Designing a minibinder against PaaD

The target is the phenylacetic acid degradation protein PaaD from Actinomycetes.

Target sequence: MGGGVPGGQARRRGRLRRTGHGPELARSPGVSGVDAASRTLGITVESVGPGRARLRMRVTADMVNGHGLAHGGYVFLLADAAFDRACNCGGPLTLAQSAQVTFVRPVMPGDELVAEATERVRYGRHGVYDVTVSRPSGQIVAEFRGQSITLPRTSCTS

Starting binder: HELPKMTITMRYLDGDLDEDDALQTLRAFLRYFESKGQDFSITLEDADGDRLSLDASEVRAILSS

Computed backbone of the complex, before any changes:
Amino acid sequence: MGGGVPGGQARRRGRLRRTGHGPELARSPGVSGVDAASRTLGITVESVGPGRARLRMRVTADMVNGHGLAHGGYVFLLADAAFDRACNCGGPLTLAQSAQVTFVRPVMPGDELVAEATERVRYGRHGVYDVTVSRPSGQIVAEFRGQSITLPRTSCTS
Amino acid sequence: HELPKMTITMRYLDGDLDEDDALQTLRAFLRYFESKGQDFSITLEDADGDRLSLDASEVRAILSS
Repeated sequence: MGGGVPGGQARRRGRLRRTGHGPELARSPGVSGVDAASRTLGITVESVGPGRARLRMRVTADMVNGHGLAHGGYVFLLADAAFDRACNCGGPLTLAQSAQVTFVRPVMPGDELVAEATERVRYGRHGVYDVTVSRPSGQIVAEFRGQSITLPRTSCTS
Repeated sequence: HELPKMTITMRYLDGDLDEDDALQTLRAFLRYFESKGQDFSITLEDADGDRLSLDASEVRAILSS
């Protein structure tokens, strides 16, 4: 019971900007490199290696809720993209099975978020990866753990 | 050919989760996972530990009403 503190949402505007279809995003089907979903969010890859990836995303006004804070879903999607790149660098196709994220600091419009994914363990066809999402200052805004499964063959290609 | 269903838990330890934020998260996730062809379920947990769990079909039902 206990319930949350309701006062923090008093300024719900319902004015979510879905302008993620801005100039850059409207141009992009079929481009090689990063996937289309990551590109739509403005996610860029800084580095990728076996079991690790570092990605970046600028928080835009259309990612922000009525309190002036970024929706946690966008922070999750940045972390998921980093997880995907880390587990798919140079190896067989690997898919996400589950993920857990904890948001520990608010994120503001204009923030430049960095997601750094690191493989923690592999066992059989499974993997566990941690992703830390932080500001360039090093201040952590979210911690993410993902569990992956590697496909045993060419199930994604014929 | 089936992709595994992704199980997602989101814990909001330092901020309020209000209804508009929840709905926009669900909308963004539906678009994202549909574009990947991947099914999902999601649990949202607030600072008091209260949970709301939905699968993708429940998310679609909420967004269409």

Every structure and binding outcome here is computed, and none has been measured.

Step 1. With D20Q/D48R, predicted binding is essentially unchanged. Binder D20, in the first helix, only grazes target H71, and Q20 finds no lasting partner. Loop position 48 makes no steady contact with either side chain. The starting design remains the incumbent, the best so far.

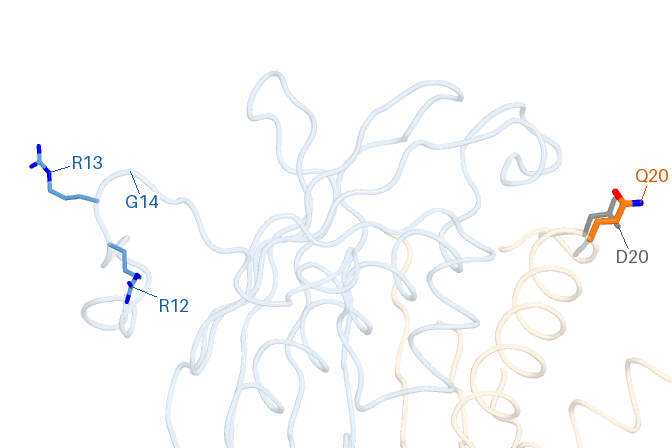
D20Q near target R12, R13 and G14, with the old side chain gray, the new one orange and target residues blue. The close-ups each come from a single predicted structure, whose polar contacts are dashed; the discussion ignores those that don't recur across predictions.

Step 2. K5S/M10Y/D18L/D20E underperforms in silico and is dropped. In the incumbent, M10 on the binder's first strand nestles against target F76, V101 and F103, while loop residue D18 hydrogen-bonds to target H67. The mutant cannot be placed reliably. Tyrosine may be too bulky and polar for that hydrophobic site, but no mutation is isolated.

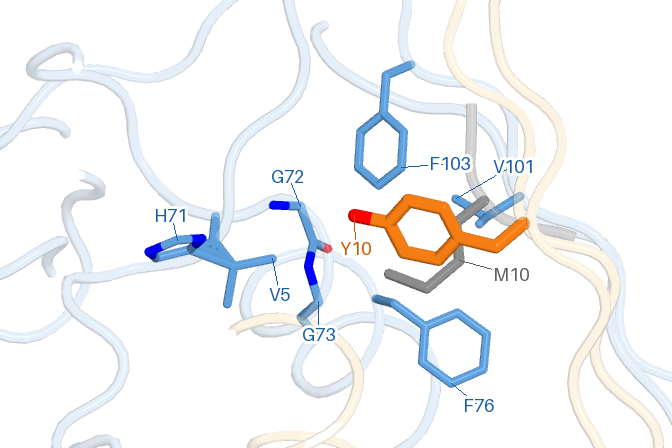
M10Y among target G73, F76, V101 and F103.

Step 3. T9S/D48H leaves computed binding about level, and the incumbent stays. Although the pose shifts, binder S9 keeps threonine's backbone hydrogen bonds to target A99 and V101 and its contact with Q100. Such strand pairing uses main-chain atoms, which probably explains the tolerance.

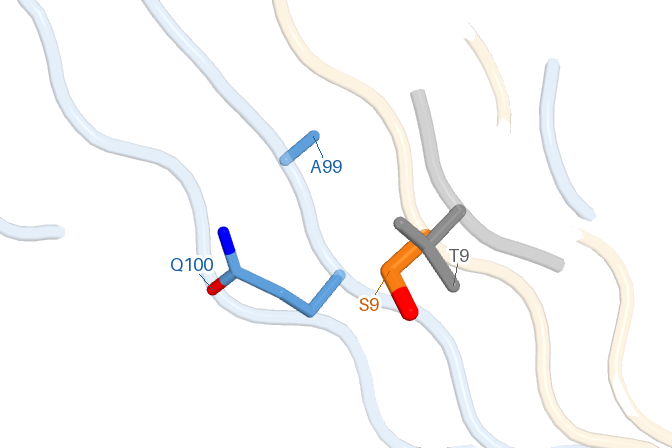
T9S beside target A99 and Q100.

Step 4. I8L/L17P is a poorer predicted binder and is discarded. Binder I8 rests against target F76, whereas loop residue L17 has no steady partner. The mutant yields no dependable pose, so contacts cannot distinguish a poor leucine fit from a loop strained by proline.

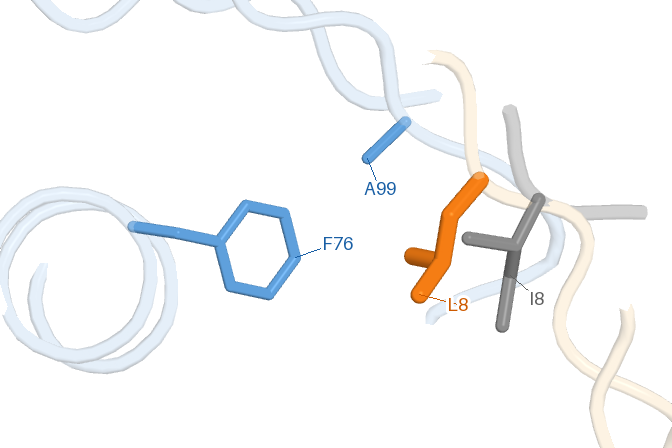
I8L beside target F76 and A99.

Step 5. R31S/D50S makes no appreciable difference in silico, so the incumbent stands. Serine removes a like-charge pairing between binder helix residue R31 and target R18, suggesting that this repulsion costs little. Position 50 has no steady target contact before or after.

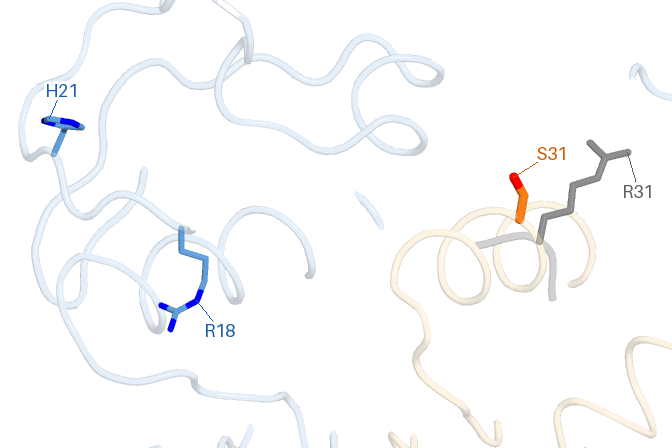
R31S near target R18 and H21.

Step 6. With P4N/T25S, computed binding goes up, giving a new incumbent. In the binder's helix, T25 merely leans on target G73, but S25 hydrogen-bonds to its backbone. Binder D21 also trades target N65 for the backbone of G72, while N4 largely gives up proline's loop contact with target L95. A small hydroxyl plausibly suits the exposed glycine backbone, though the pair shares the credit.

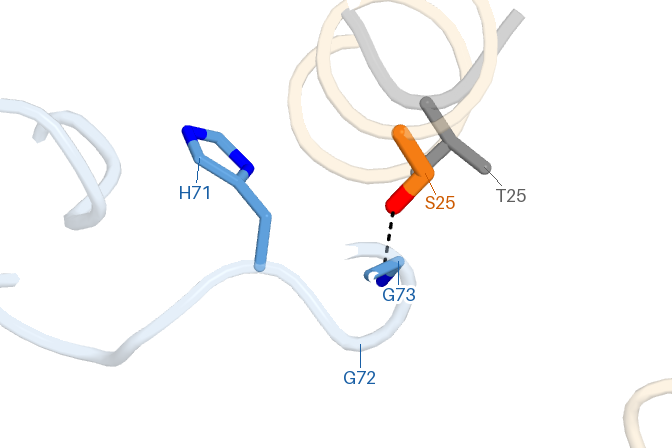
T25S beside target H71, G72 and G73.

Step 7. F29L outperforms the incumbent in silico and replaces it. Leucine touches the same target helix residues as phenylalanine: G73, F76 and L77. Binder S25 now also bonds to the target's G72 backbone, and binder F33 reaches target F76. The smaller side chain apparently lets the helices settle together.

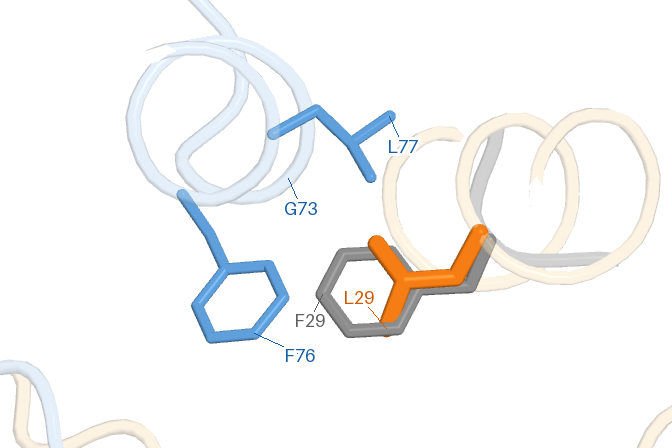
F29L against target G73, F76 and L77.

Step 8. I8Y/R11F is a far poorer predicted binder and is dropped. Binder Y8 keeps target F76, adds A99 and hydrogen-bonds to D80, but the pose shifts. Binder F11 and L13 both lack the backbone bonds to target F103 seen in the incumbent. Fraying at this end of the paired strand may outweigh the new contacts.

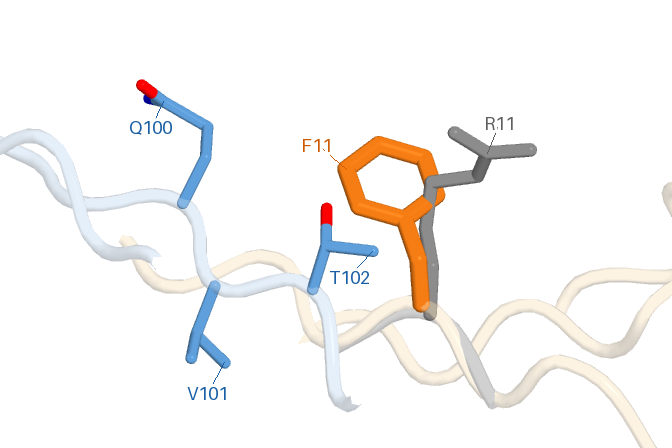
R11F beside target Q100, V101 and T102, with the old binder laid onto the new pose.

Step 9. Under L3F/M6N/T9E/R11M, computed binding goes down, and the incumbent is retained. Binder E9 and M11 preserve the strand pairing, and F3 gains contact with target I149. However, binder M6 lies across target D80, A96, S98 and A99, whereas N6 offers just a hydrogen bond to the S98 backbone. Lost packing is a plausible cause, though not an isolated one.

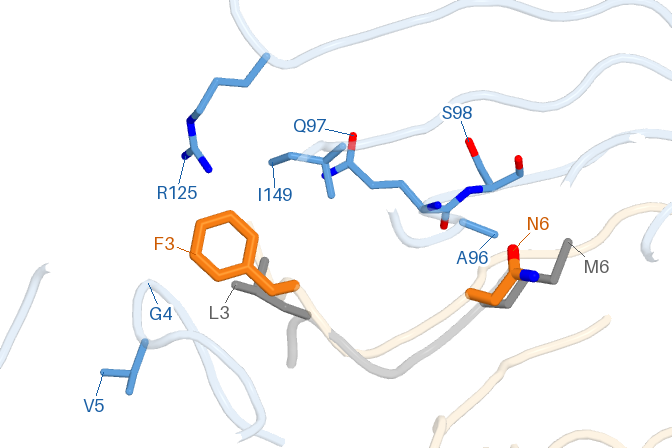
M6N and L3F near target A96, Q97, S98 and I149.

Step 10. Q24G is a better predicted binder and becomes the incumbent. Binder Q24 presses against target H71, which glycine scarcely reaches, and binder L13 loses its backbone bond to target F103. These losses do not explain the gain, especially as glycine usually destabilizes helices. Relief of crowding near H71 is one possibility.

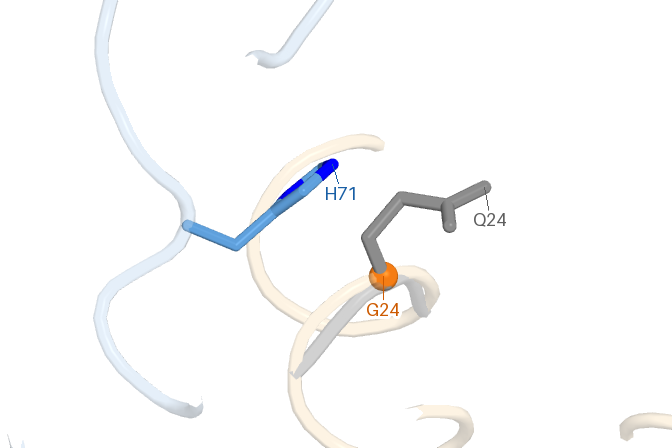
Q24G beside target H71, with the old binder laid onto the new pose.

Step 11. Y12E/D18G/D21Y/L29I underperforms in silico and is set aside. Binder E12 still meets target F103, Y21 still engages H71 and G72, and I29 keeps leucine's partners. G18 loses only faint contacts with target N65 and H67. So little changes that the contacts leave the decline unexplained.

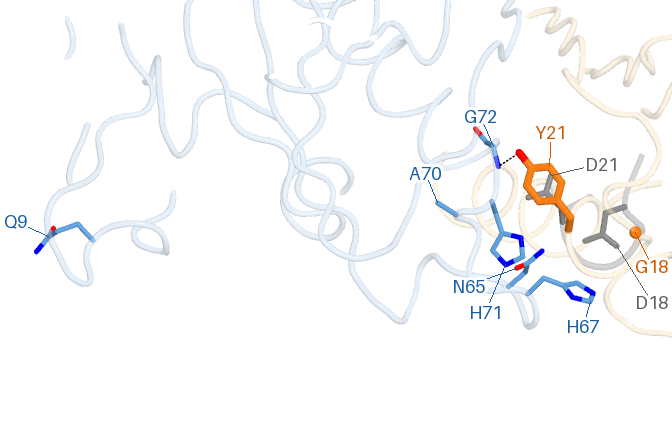
D21Y and D18G near target N65, H67, H71 and G72.

Step 12. H1S/L13T/F33Y/Q38R raises computed binding and takes over as incumbent. Binder Y33 keeps phenylalanine's contacts with target F76 and L77, while its hydroxyl can bond to D80. In the binder's loops, T13 exchanges contact with target T102 and V104 for a hydrogen bond to the F103 backbone, and previously unengaged position 38 bonds to the A96 backbone. Position 1 stays free. The added bonds may all help, but none is tested alone.

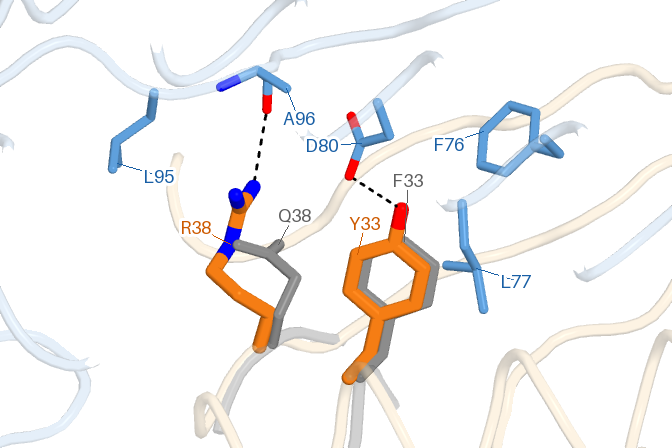
F33Y and Q38R near target F76, L77, D80, L95 and A96.

Step 13. Y12R/K36E yields a poorer predicted binder and is not kept. Binder Y12 lies against target F103, which arginine only skims. At binder helix position 36, glutamate loses lysine's contact with target A37 and brings negative charge toward the region of target D80. Either change could be responsible.

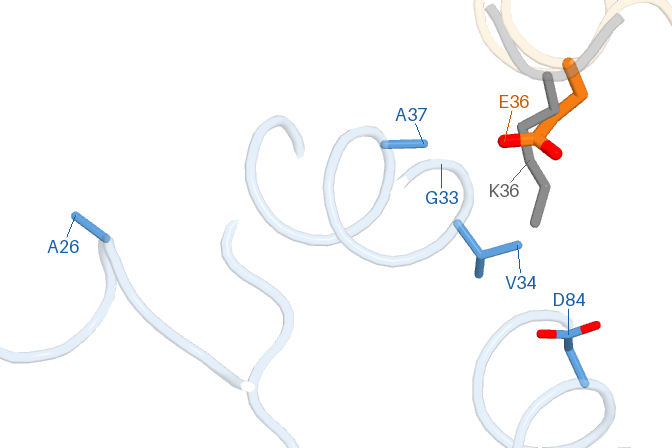
K36E near target G33, V34, A37 and D84.

Step 14. With M6K/I8L/T9Y/M10I, computed binding falls sharply, leaving the incumbent in place. Binder K6 forms salt bridges with target D80 and D84 but lacks methionine's contact with S98. Binder I10 loses target G73, while L8 and Y9 keep their partners. The salt bridges may not repay the cost of burying charge and reshaping the hydrophobic face.

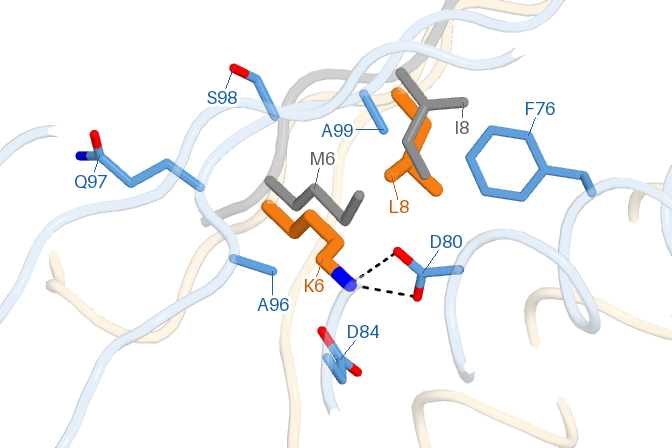
M6K and I8L near target F76, D80, D84, A96 and S98.

Step 15. I8Y alone underperforms in silico and is dropped. Tyrosine again touches target F76 and A99, but binder M6 loses target S98 and binder R38 loses its bond to A96. The larger ring seems to displace its neighbors, and it probably contributed to the decline in step 8.

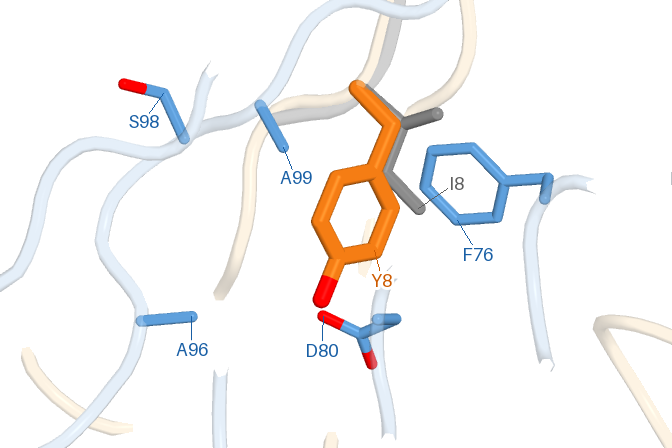
I8Y among target F76, D80, A96, S98 and A99.

Step 16. L3F alone is about even with the incumbent in silico and is not adopted. In the binder's opening loop, phenylalanine keeps leucine's contact with target I149 and adds L151. Extra contact at this edge seems to count for little, making L3F an unlikely cause of the loss in step 9.

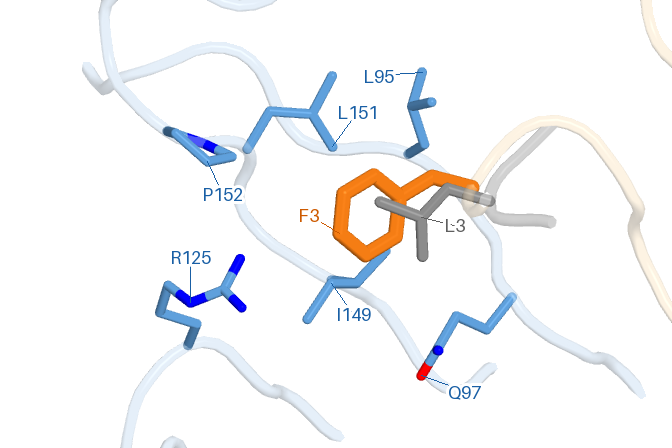
L3F near target L95, I149 and L151.

Step 17. For I8A/G24T, computed binding goes down, and the incumbent holds. Binder A8 still touches target F76 and T24 contacts H71 and Y74, but the pose shifts and binder Y33 loses F76. Alanine may underfill its site, or threonine may restore the crowding proposed in step 10.

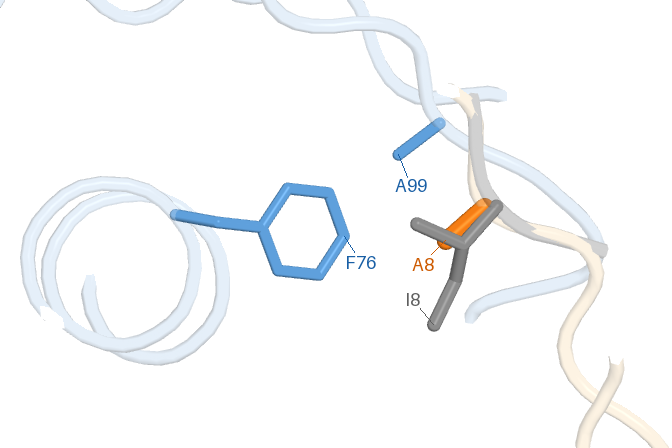
I8A beside target F76 and A99, with the old binder laid onto the new pose.

The best design is that of step 12, carrying H1S/P4N/L13T/Q24G/T25S/F29L/F33Y/Q38R. It is a far better predicted binder than the start, and its interface is modelled with confidence.

Final binder: SELNKMTITMRYTDGDLDEDDALGSLRALLRYYESKGRDFSITLEDADGDRLSLDASEVRAILSS

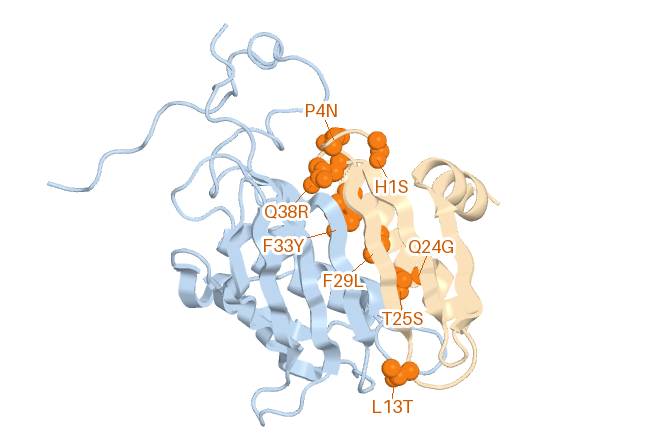
The final complex, with the target pale blue, the binder pale orange and side chains that differ from the start as orange spheres.

For this target, the predictions favor a binder strand whose residues 7, 9 and 11 pair through their backbones with target Q97 to F103. Position 9 tolerates serine as well as threonine. The strand's hydrophobic face does best with M6 over target A96 and S98, I8 against F76, M10 among F76, V101 and F103, and aromatic Y12 on F103.

In the binder's helix, the predictions favor small residues near target H71 to G73: glycine at 24 and serine at 25, with D21 hydrogen-bonding alongside. Leucine is preferred to phenylalanine at 29, and Y32 and Y33 cover target L77, with Y33 also bonding to D80. Loop residues T13 and R38 add hydrogen bonds to the target backbone.

The predictions argue most directly against tyrosine at 8. Other replacements at 8, polar residues at 6, substitutions at 10, charge at 12 and glutamate at 36 also accompany weaker computed binding, though only in combinations. Extra contacts or salt bridges offer no predicted advantage where the existing fit is disturbed.